The starting design was a 90-residue minibinder modelled against the UPF0102 protein DEB73_01875 from Candidatus Magasanikbacteria. Structures and outcomes alike were computed rather than measured, each effect coming from a comparison of predicted interfaces.

Target sequence: MNNRQLGQYGEKIAAQFLERRDFNIVFRNFQTRWGEIDLVAEKAGRLHFVEVKTRSGIDYGAGEEAIGRLKQQRLLGAAKMYIAKFQPSEKFYQIDSISLLLNKVQKTAKIRYLENIVSEG

Starting design: MKVTVDEPDATVSITTVKDDDGNDLAQARIRFKKTGDVTVTVEPNGDPSDAITIPLEVDEPGQEVTITVDPDNPNEITLQGSALDPLFKL

The two are predicted to dock like this:
């Protein structure tokens, strides 16, 4: 499976994860000059901007704790551009991640959902 | 933990295992008897609202996947086994 196919696989898992939890997916692959949002979902008056991450190799979970300020700013900027463009009725939003992490040494796959990965609150 | 598989001949066994700190983890071992696309649904605490749906491609009969979950952290699951081989064939 090449990187494009692996990314599509991860997005399928993420979409189904959200739908099983009664999220309504309202947008997919929102592109901006700052960055992109993989999934935009709503539940209970809250808007979730979801980054879908597919990683392979020797990155053992700790890589996401080291997400630089630039990537956090890009996610936040893209989320704010979505809000400005569509003026959604939801009053609250957050930025989450769903990741598919492949460890080629141990031959394991890990699926993880992390809430509020950008610390603006 | 509850696990369902859309292949009717697949076998599923569920056990409790210990992590390195002695905490109980739920583990399911699934053996597939047919090739093709299958869907595995994992309910870490037996609650459909926490289900995680995993599409797999079985490319050899007898391939297996083992799924491990900490019931206190149902937002994370770990998979291992030969049924993952297509994911690693990049």
């Amino acid at each position: 499976m090449n990187n494009r196919q692996l990314g599509q696989y991860g997005e399928k898992i993420a979409a189904q994860f959200l739908e099983r939890r009664d999220f309504n997916i309202v947008f997919r692959n929102f592109q901006t000059r700052w960055g992109e949002i993989d999934l935009v979902a709503e539940k209970a008056g809250r808007l979730h901007f979801v980054e879908v991450k597919t990683r392979s190799g020797i990155d053992y979970g700790a890589g996401e704790e080291a997400i630089g300020r630039l990537k956090q700013q890009r996610l936040l900027g893209a989320a704010k551009m979505y809000i400005a463009k569509f003026q959604p009725s939801e009053k609250f939003y957050q930025i989450d991640s769903i990741s598919l992490l492949l460890n080629k040494v141990q031959k394991t796959a890990k699926i993880r959902y992390l809430e509020n990965i950008v610390s603006e609150g | 933990m509850k696990v369902t598989v859309d292949e009717p001949d697949a076998t599923v066994s569920i056990t409790t295992v210990k992590d390195d700190d002695g905490n109980d983890l739920a583990q399911a071992r699934i053996r597939f008897k047919k090739t093709g696309d299958v869907t595995v649904t994992v309910e870490p605490n037996g609650d459909p609202s926490d289900a995680i749906t995993i599409p797999l491609e079985v490319d050899e009969p007898g391939q297996e996947v083992t799924i491990t979950v900490d019931p206190d952290n149902p937002n994370e699951i770990t998979l291992q086994g030969s049924a993952l081989d297509p994911l690693f064939k990049l």

The binder's seventh strand paired with the edge of a target sheet, with backbone hydrogen bonds running from binder Asn75, Ile77 and Leu79 to target Tyr113, Ile111 and Ala109. Its fifth strand lay along the target helix spanning Tyr9 to Arg21, and its short terminal helix reached target Met1 and Leu102. Each design was compared with the best so far, called the template. Every change named below was made in the binder.

The first design carried Arg29Val, at a third-strand position with no steady target contact. With valine in place, the target was predicted to be engaged about as well as by the template, which was retained. Valine made no steady contact either, probably explaining the indifference.

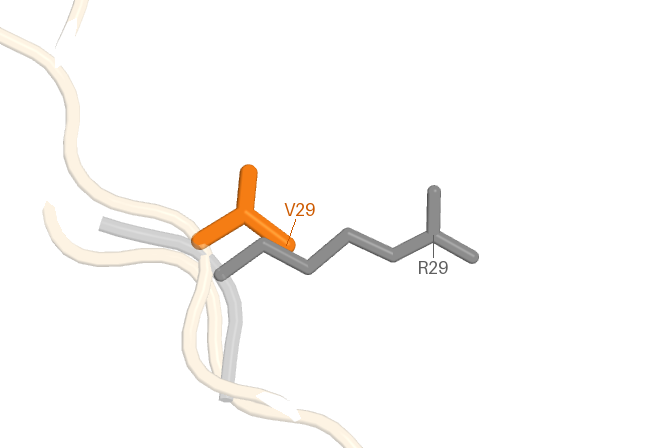
Arg29Val, with no target residue near enough to draw; close-ups show old side chains in gray, new ones in orange and target residues in blue. Throughout, dashed lines are the polar contacts of just the one model drawn; a bond that most other predictions lack is treated as absent in the text.

In Ala51Lys + Pro55Asp + Gln80Ser, the old proline had rested against target Tyr9, Lys12 and Ile13. Ala51 had hydrogen-bonded through its backbone to target Arg21, and Gln80 to the backbone of target Gln106. The predicted interface was far less stable. Asp55 met only target Gln16, while Lys51 and Ser80 scarcely reached the target. A charge probably suited the proline's largely nonpolar seat poorly, although all three positions lost contacts.

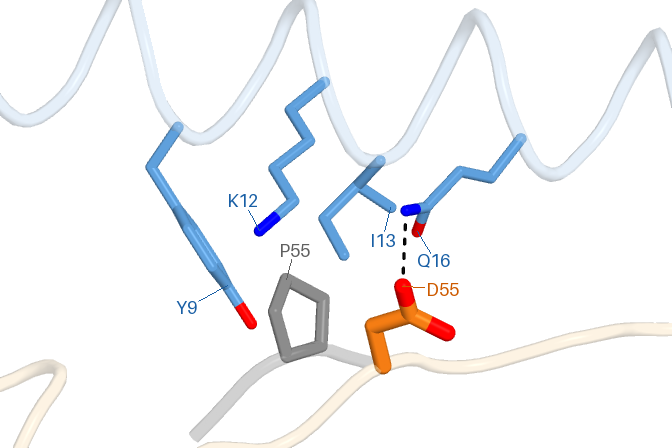
Pro55Asp with target Tyr9, Lys12, Ile13 and Gln16.

Ile52Val + Ile77Met + Leu79Val altered three hydrophobic strand residues. The first had touched target Phe17, the second Ile111, and the third Ala109 and Ile111. The binder's computed grip loosened greatly. Val52 and Met77 kept their partners, but Val79 held only its backbone bond, suggesting that lost packing there contributed.

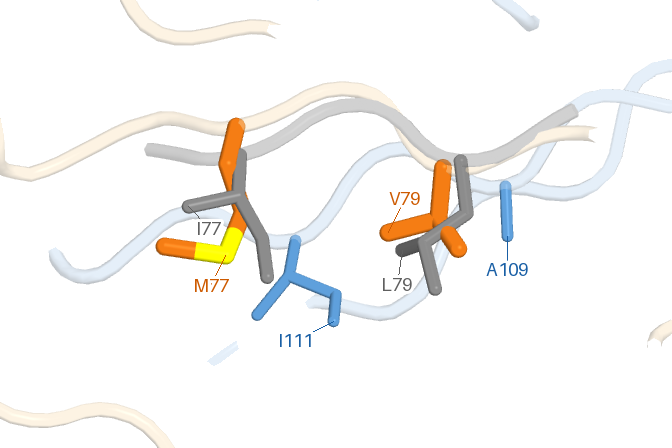
Leu79Val and Ile77Met with target Ala109 and Ile111.

Pro55Met + Leu79Tyr put larger side chains against the target helix and the target's Ala109 and Ile111, respectively. Predicted engagement was far worse than the template's. Met55 gave up packing on target Tyr9 and reached Gln16. Tyr79 kept the leucine's contacts, but binder Ile77 no longer packed against target Ile111. The extra bulk may have disturbed the fit at either site.

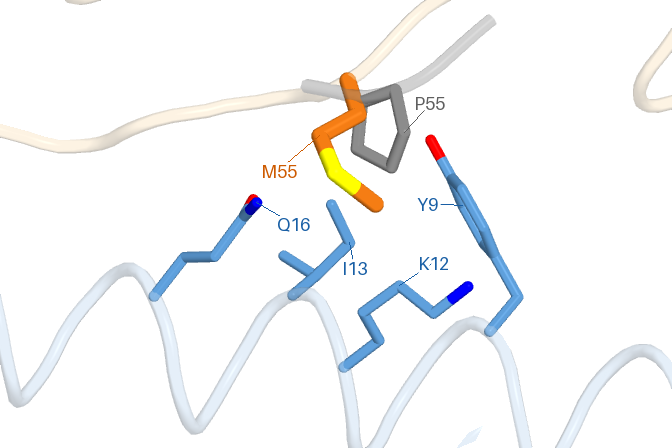
Pro55Met with target Tyr9, Lys12, Ile13 and Gln16.

Leu79Val was then made alone, shortening the side chain that covered target Ala109 and Ile111. The modelled interface was less stable. The backbone bond survived, but both packing contacts disappeared. Valine generally suits strands, so the likely fault was insufficient reach.

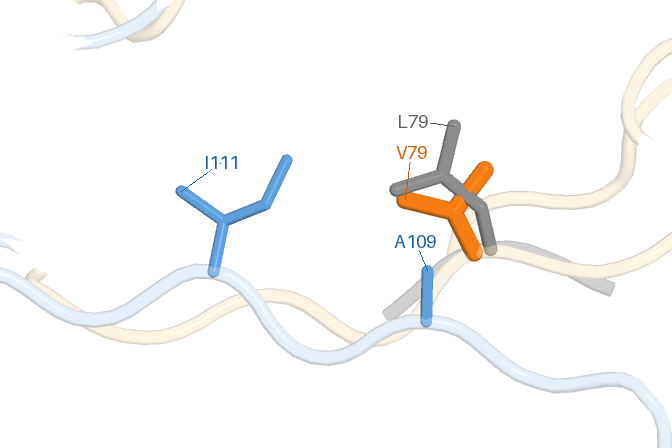
Leu79Val with target Ala109 and Ile111.

Leu79Pro placed a ring at the same position in the paired strand. The predicted grip was greatly weakened. A backbone bond to target Ala109 remained, but the side-chain packing did not. Proline also lacks an amide hydrogen and restricts the backbone, which may explain why it cost more than valine.

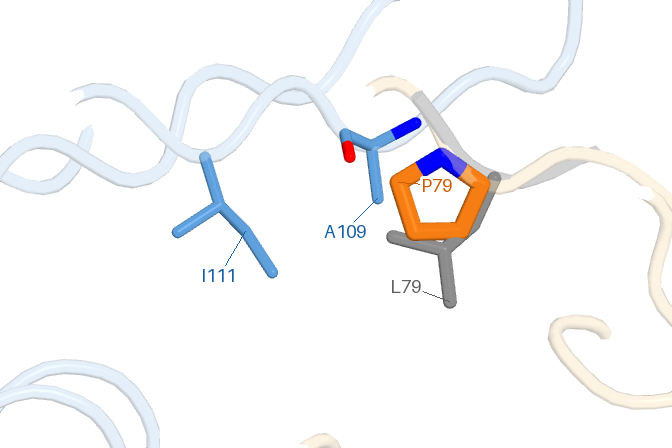
Leu79Pro with target Ala109 and Ile111.

Asp50Glu + Ala51Leu + Glu76Asn changed two loop residues whose backbones bonded to target Arg21, and a glutamate that lay against target Lys110 and formed a salt bridge with Arg112. The target was predicted to be engaged less well. The loop kept its bonds and Leu51 touched target Arg20, but the short, neutral Asn76 lost both the bridge and the Lys110 contact. That loss was a possible cause, though it was not isolated.

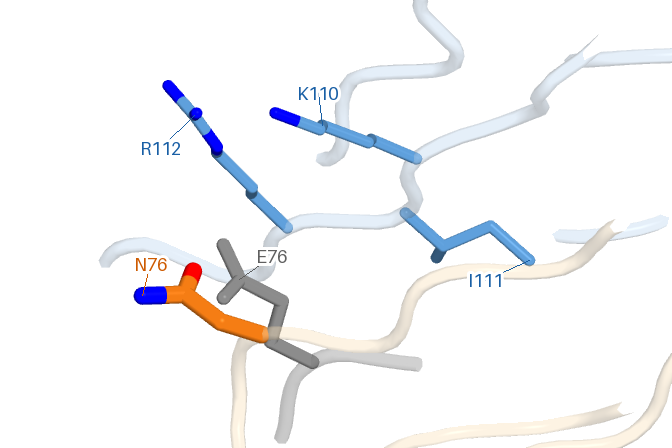
Glu76Asn with target Lys110, Ile111 and Arg112.

Asp20Lys reversed the charge of a loop residue that had no steady target contact. The computed interface was about as stable as before. The lysine found no partner either, so its charge probably mattered little.

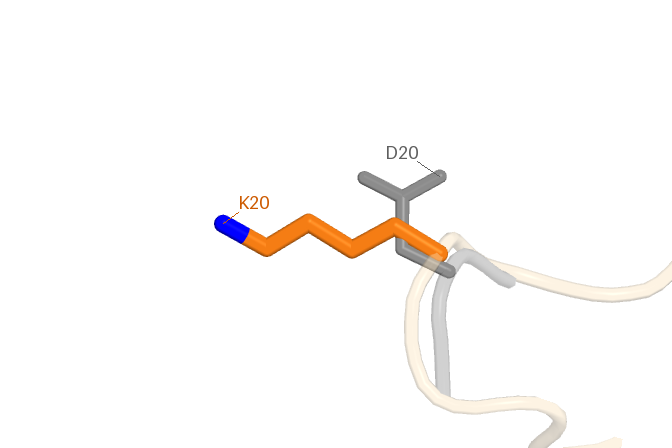
Asp20Lys, with no target residue near enough to draw.

In Ser49Met + Thr53Glu, the serine had only grazed target Arg20 and Arg21, while the threonine had rested on target Gln16. The predicted grip stayed much as it was, and the starting design remained the template. Met49 packed against Arg21, and Glu53 kept Gln16 while adding a salt bridge to Arg20. The contacts do not explain why these additions brought no gain.

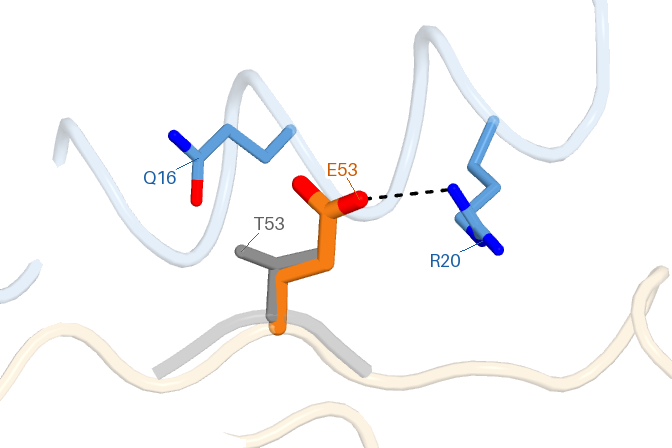
Thr53Glu with target Gln16 and Arg20.

Pro55Asn + Leu79Pro replaced both the proline against the target helix and the leucine over target Ala109 and Ile111. Predicted engagement was far worse, and the binder could not be placed with confidence. Leu79Pro had been damaging alone, so the asparagine's share remained unknown.

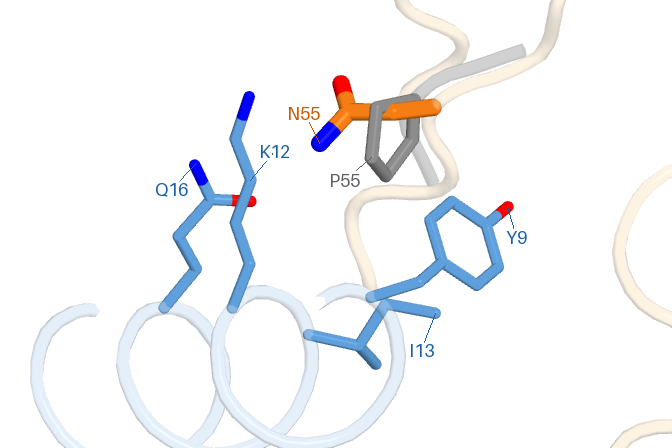
Pro55Asn, laid onto the earlier design's pose, with target Tyr9, Lys12, Ile13 and Gln16.

Ile77Val + Leu90Val trimmed the strand residue paired with target Ile111 and the last residue of the chain, which had touched target Met1 and Asn2. The predicted interface was more stable, and this design became the template. Val77 kept both its backbone bond and its packing, whereas Val90 only brushed Met1. Smaller side chains may have eased the fit, but the contacts show no clear cause, and neither change can be credited alone.

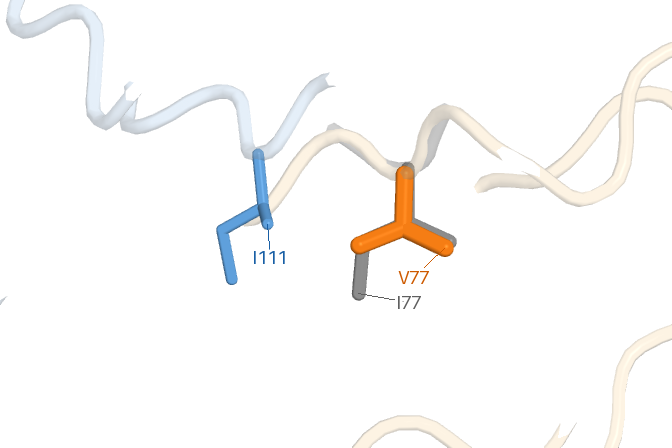
Ile77Val with target Ile111.

Pro86Phe changed a residue of the binder's helix whose backbone had bonded to target Met1. The modelled grip was essentially unchanged, so the change was not kept. Phenylalanine packed against target Met1 and Tyr9, but the bond was lost, as was binder Phe88's contact with target Thr108. Gains and losses may have cancelled.

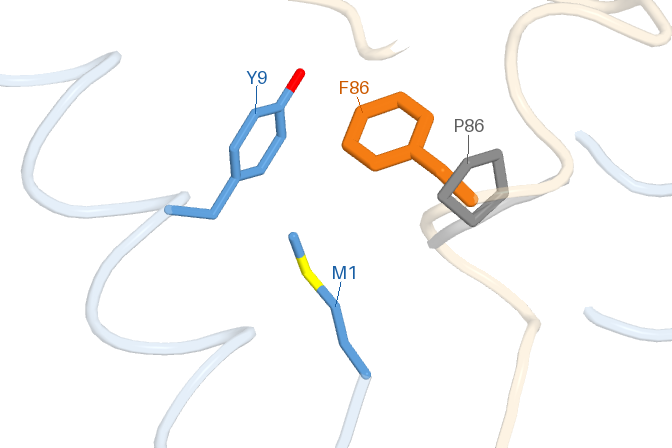
Pro86Phe with target Met1 and Tyr9.

Glu76Trp + Leu79Ala + Lys89Ala replaced the glutamate bridged to target Arg112, the leucine over target Ala109 and Ile111, and a lysine whose backbone bonded to target Met1. The target was predicted to be held far less well than by the template. Trp76 lay against target Glu64, Lys110 and Arg112 but could form no salt bridge. Both alanines kept their backbone bonds, yet Ala79 packed against nothing, repeating a loss that had probably hurt with valine and proline.

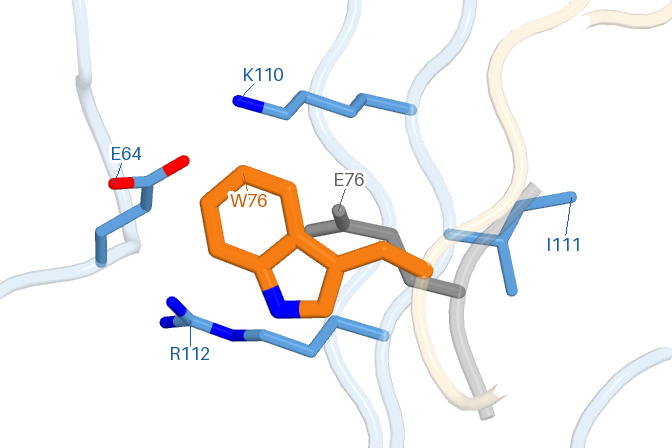
Glu76Trp with target Glu64, Lys110, Ile111 and Arg112.

Ile54Gly + Pro55Met + Phe88Asn changed three nonpolar contacts. Ile54 had touched target Ile111, Pro55 the target helix, and Phe88 target Leu102, Lys104, Lys107 and Thr108. The computed interface was far less stable, with no reliable placement of the binder. Glycine and asparagine removed much hydrophobic surface, and glycine may also have loosened the strand, but the effects could not be separated.

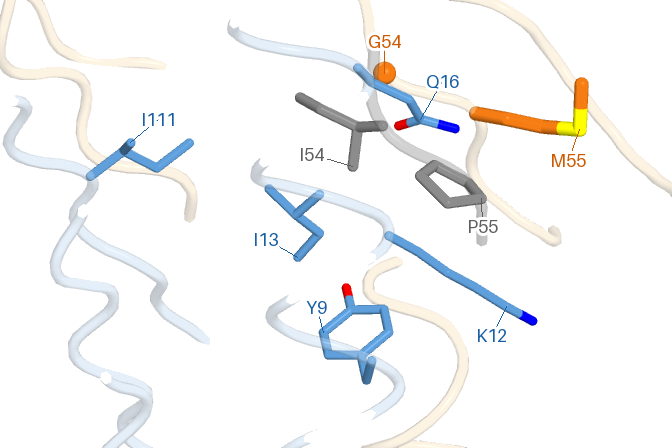
Pro55Met and Ile54Gly with target Tyr9, Lys12, Ile13, Gln16 and Ile111.

Asp50Asn + Ala51Lys returned to the loop bonded to target Arg21, where the template's alanine also touched target Arg20. The predicted grip loosened. Both backbone bonds persisted, but the Arg20 contact was gone. Removing a negative charge and adding a positive one beside two arginines was probably unfavorable.

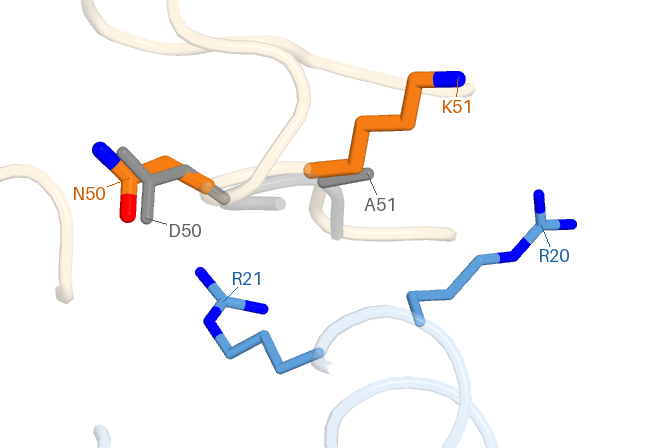
Ala51Lys and Asp50Asn with target Arg20 and Arg21.

Thr53Asp changed a strand residue that, in the template, rested on target Gln16 and hydrogen-bonded to Arg20. With aspartate in place, the target was predicted to be engaged better, and this design became the template. The Gln16 contact remained, and the hydrogen bond became a salt bridge. Glutamate had formed that bridge without benefit, though in an earlier template and alongside Ser49Met. The likely advantage was therefore charge pairing from a shorter, less flexible side chain.

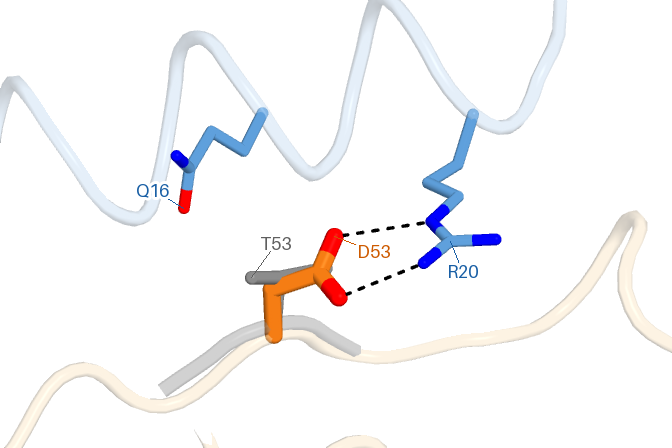
Thr53Asp with target Gln16 and Arg20.

In Asp50Glu + Ile52Val + Thr78Phe, the aspartate's backbone had bonded to target Arg21, the isoleucine had touched target Phe17 and Ile111, and the threonine had only skirted target residues 108 to 110. The predicted interface was more stable, and all three changes entered the template. Glu50 kept the bond, Val52 kept only Phe17, and Phe78 packed against target Thr108. Elsewhere, binder Pro74 gained a backbone bond to target Arg21 and binder Asp85 a salt bridge to target Lys107, while binder Val77 lost its packing on Ile111. The gain may reflect this wider resettling rather than any one change.

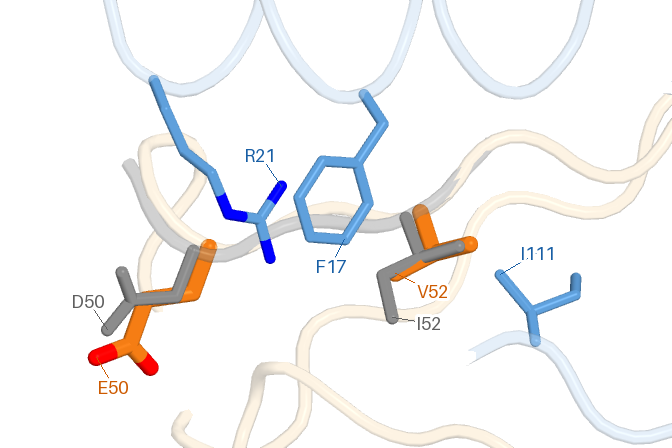
Ile52Val and Asp50Glu with target Phe17, Arg21 and Ile111.

Glu76Gln + Lys89Arg altered the glutamate, now bridged to both target Lys110 and Arg112, and the lysine bonded to target Met1. The computed grip was about the same, and the template stood. Gln76 lay against both basic residues and hydrogen-bonded to Arg112, while Arg89 kept the backbone bond. Length and hydrogen bonding, rather than charge itself, may thus have been what position 76 needed.

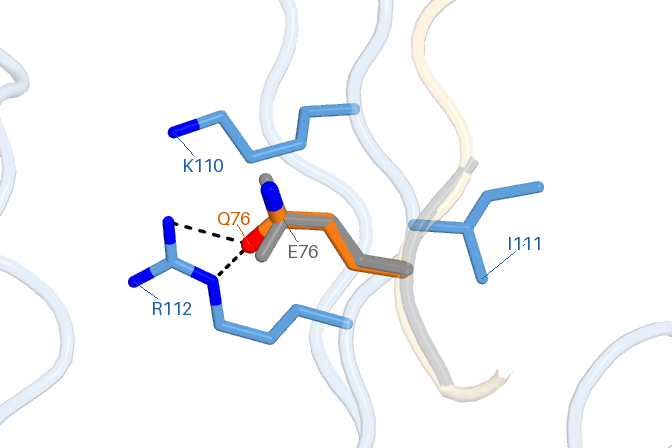
Glu76Gln with target Lys110, Ile111 and Arg112.

Asp24Thr + Thr35Pro + Phe78Met changed two residues without steady target contacts and the phenylalanine on target Thr108. Predicted engagement was about equal to the template's, and the changes were not kept. Thr24 and Pro35 found no partners. Met78 packed against target Lys110 instead, and binder Phe88 regained a contact with Thr108, although Asp85 lost its salt bridge. An aromatic ring at position 78 seemed dispensable.

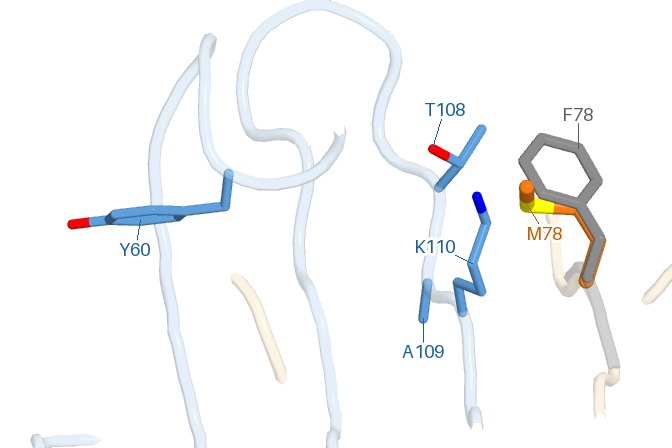
Phe78Met with target Tyr60, Thr108, Ala109 and Lys110.

The best design carried Asp50Glu + Ile52Val + Thr53Asp + Ile77Val + Thr78Phe + Leu90Val. Its interface was modelled with confidence and predicted to be far better than that of the starting design.

Final design: MKVTVDEPDATVSITTVKDDDGNDLAQARIRFKKTGDVTVTVEPNGDPSEAVDIPLEVDEPGQEVTITVDPDNPNEVFLQGSALDPLFKV

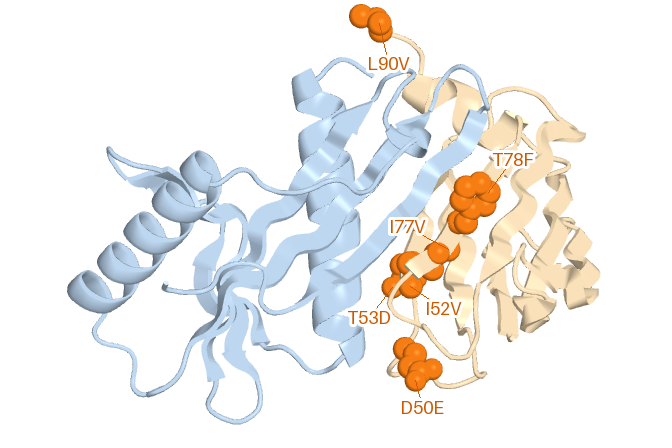
The final complex, with the target pale blue, the binder pale orange and side chains that differ from the start as orange spheres.

The predictions favor a binder that pairs its backbone with target Ala109, Ile111 and Tyr113 and covers the first two with leucine at position 79. Valine and proline each fared worse there alone, and designs with alanine or tyrosine also did poorly. Around this core, they favor valine at binder positions 52 and 77, a long polar side chain at 76 facing target Lys110 and Arg112, and phenylalanine or methionine at 78. They also support keeping Pro55 against target Tyr9, Lys12 and Ile13, and Phe88 against target Leu102. All of these surrounding preferences rest on combined changes.

Opposite target Arg20 and Arg21, the predictions favor negative charge, most clearly aspartate at binder position 53. The things to avoid are lysine at position 51 beside those arginines, a short side chain or proline at 79, and stripping several nonpolar contacts at once.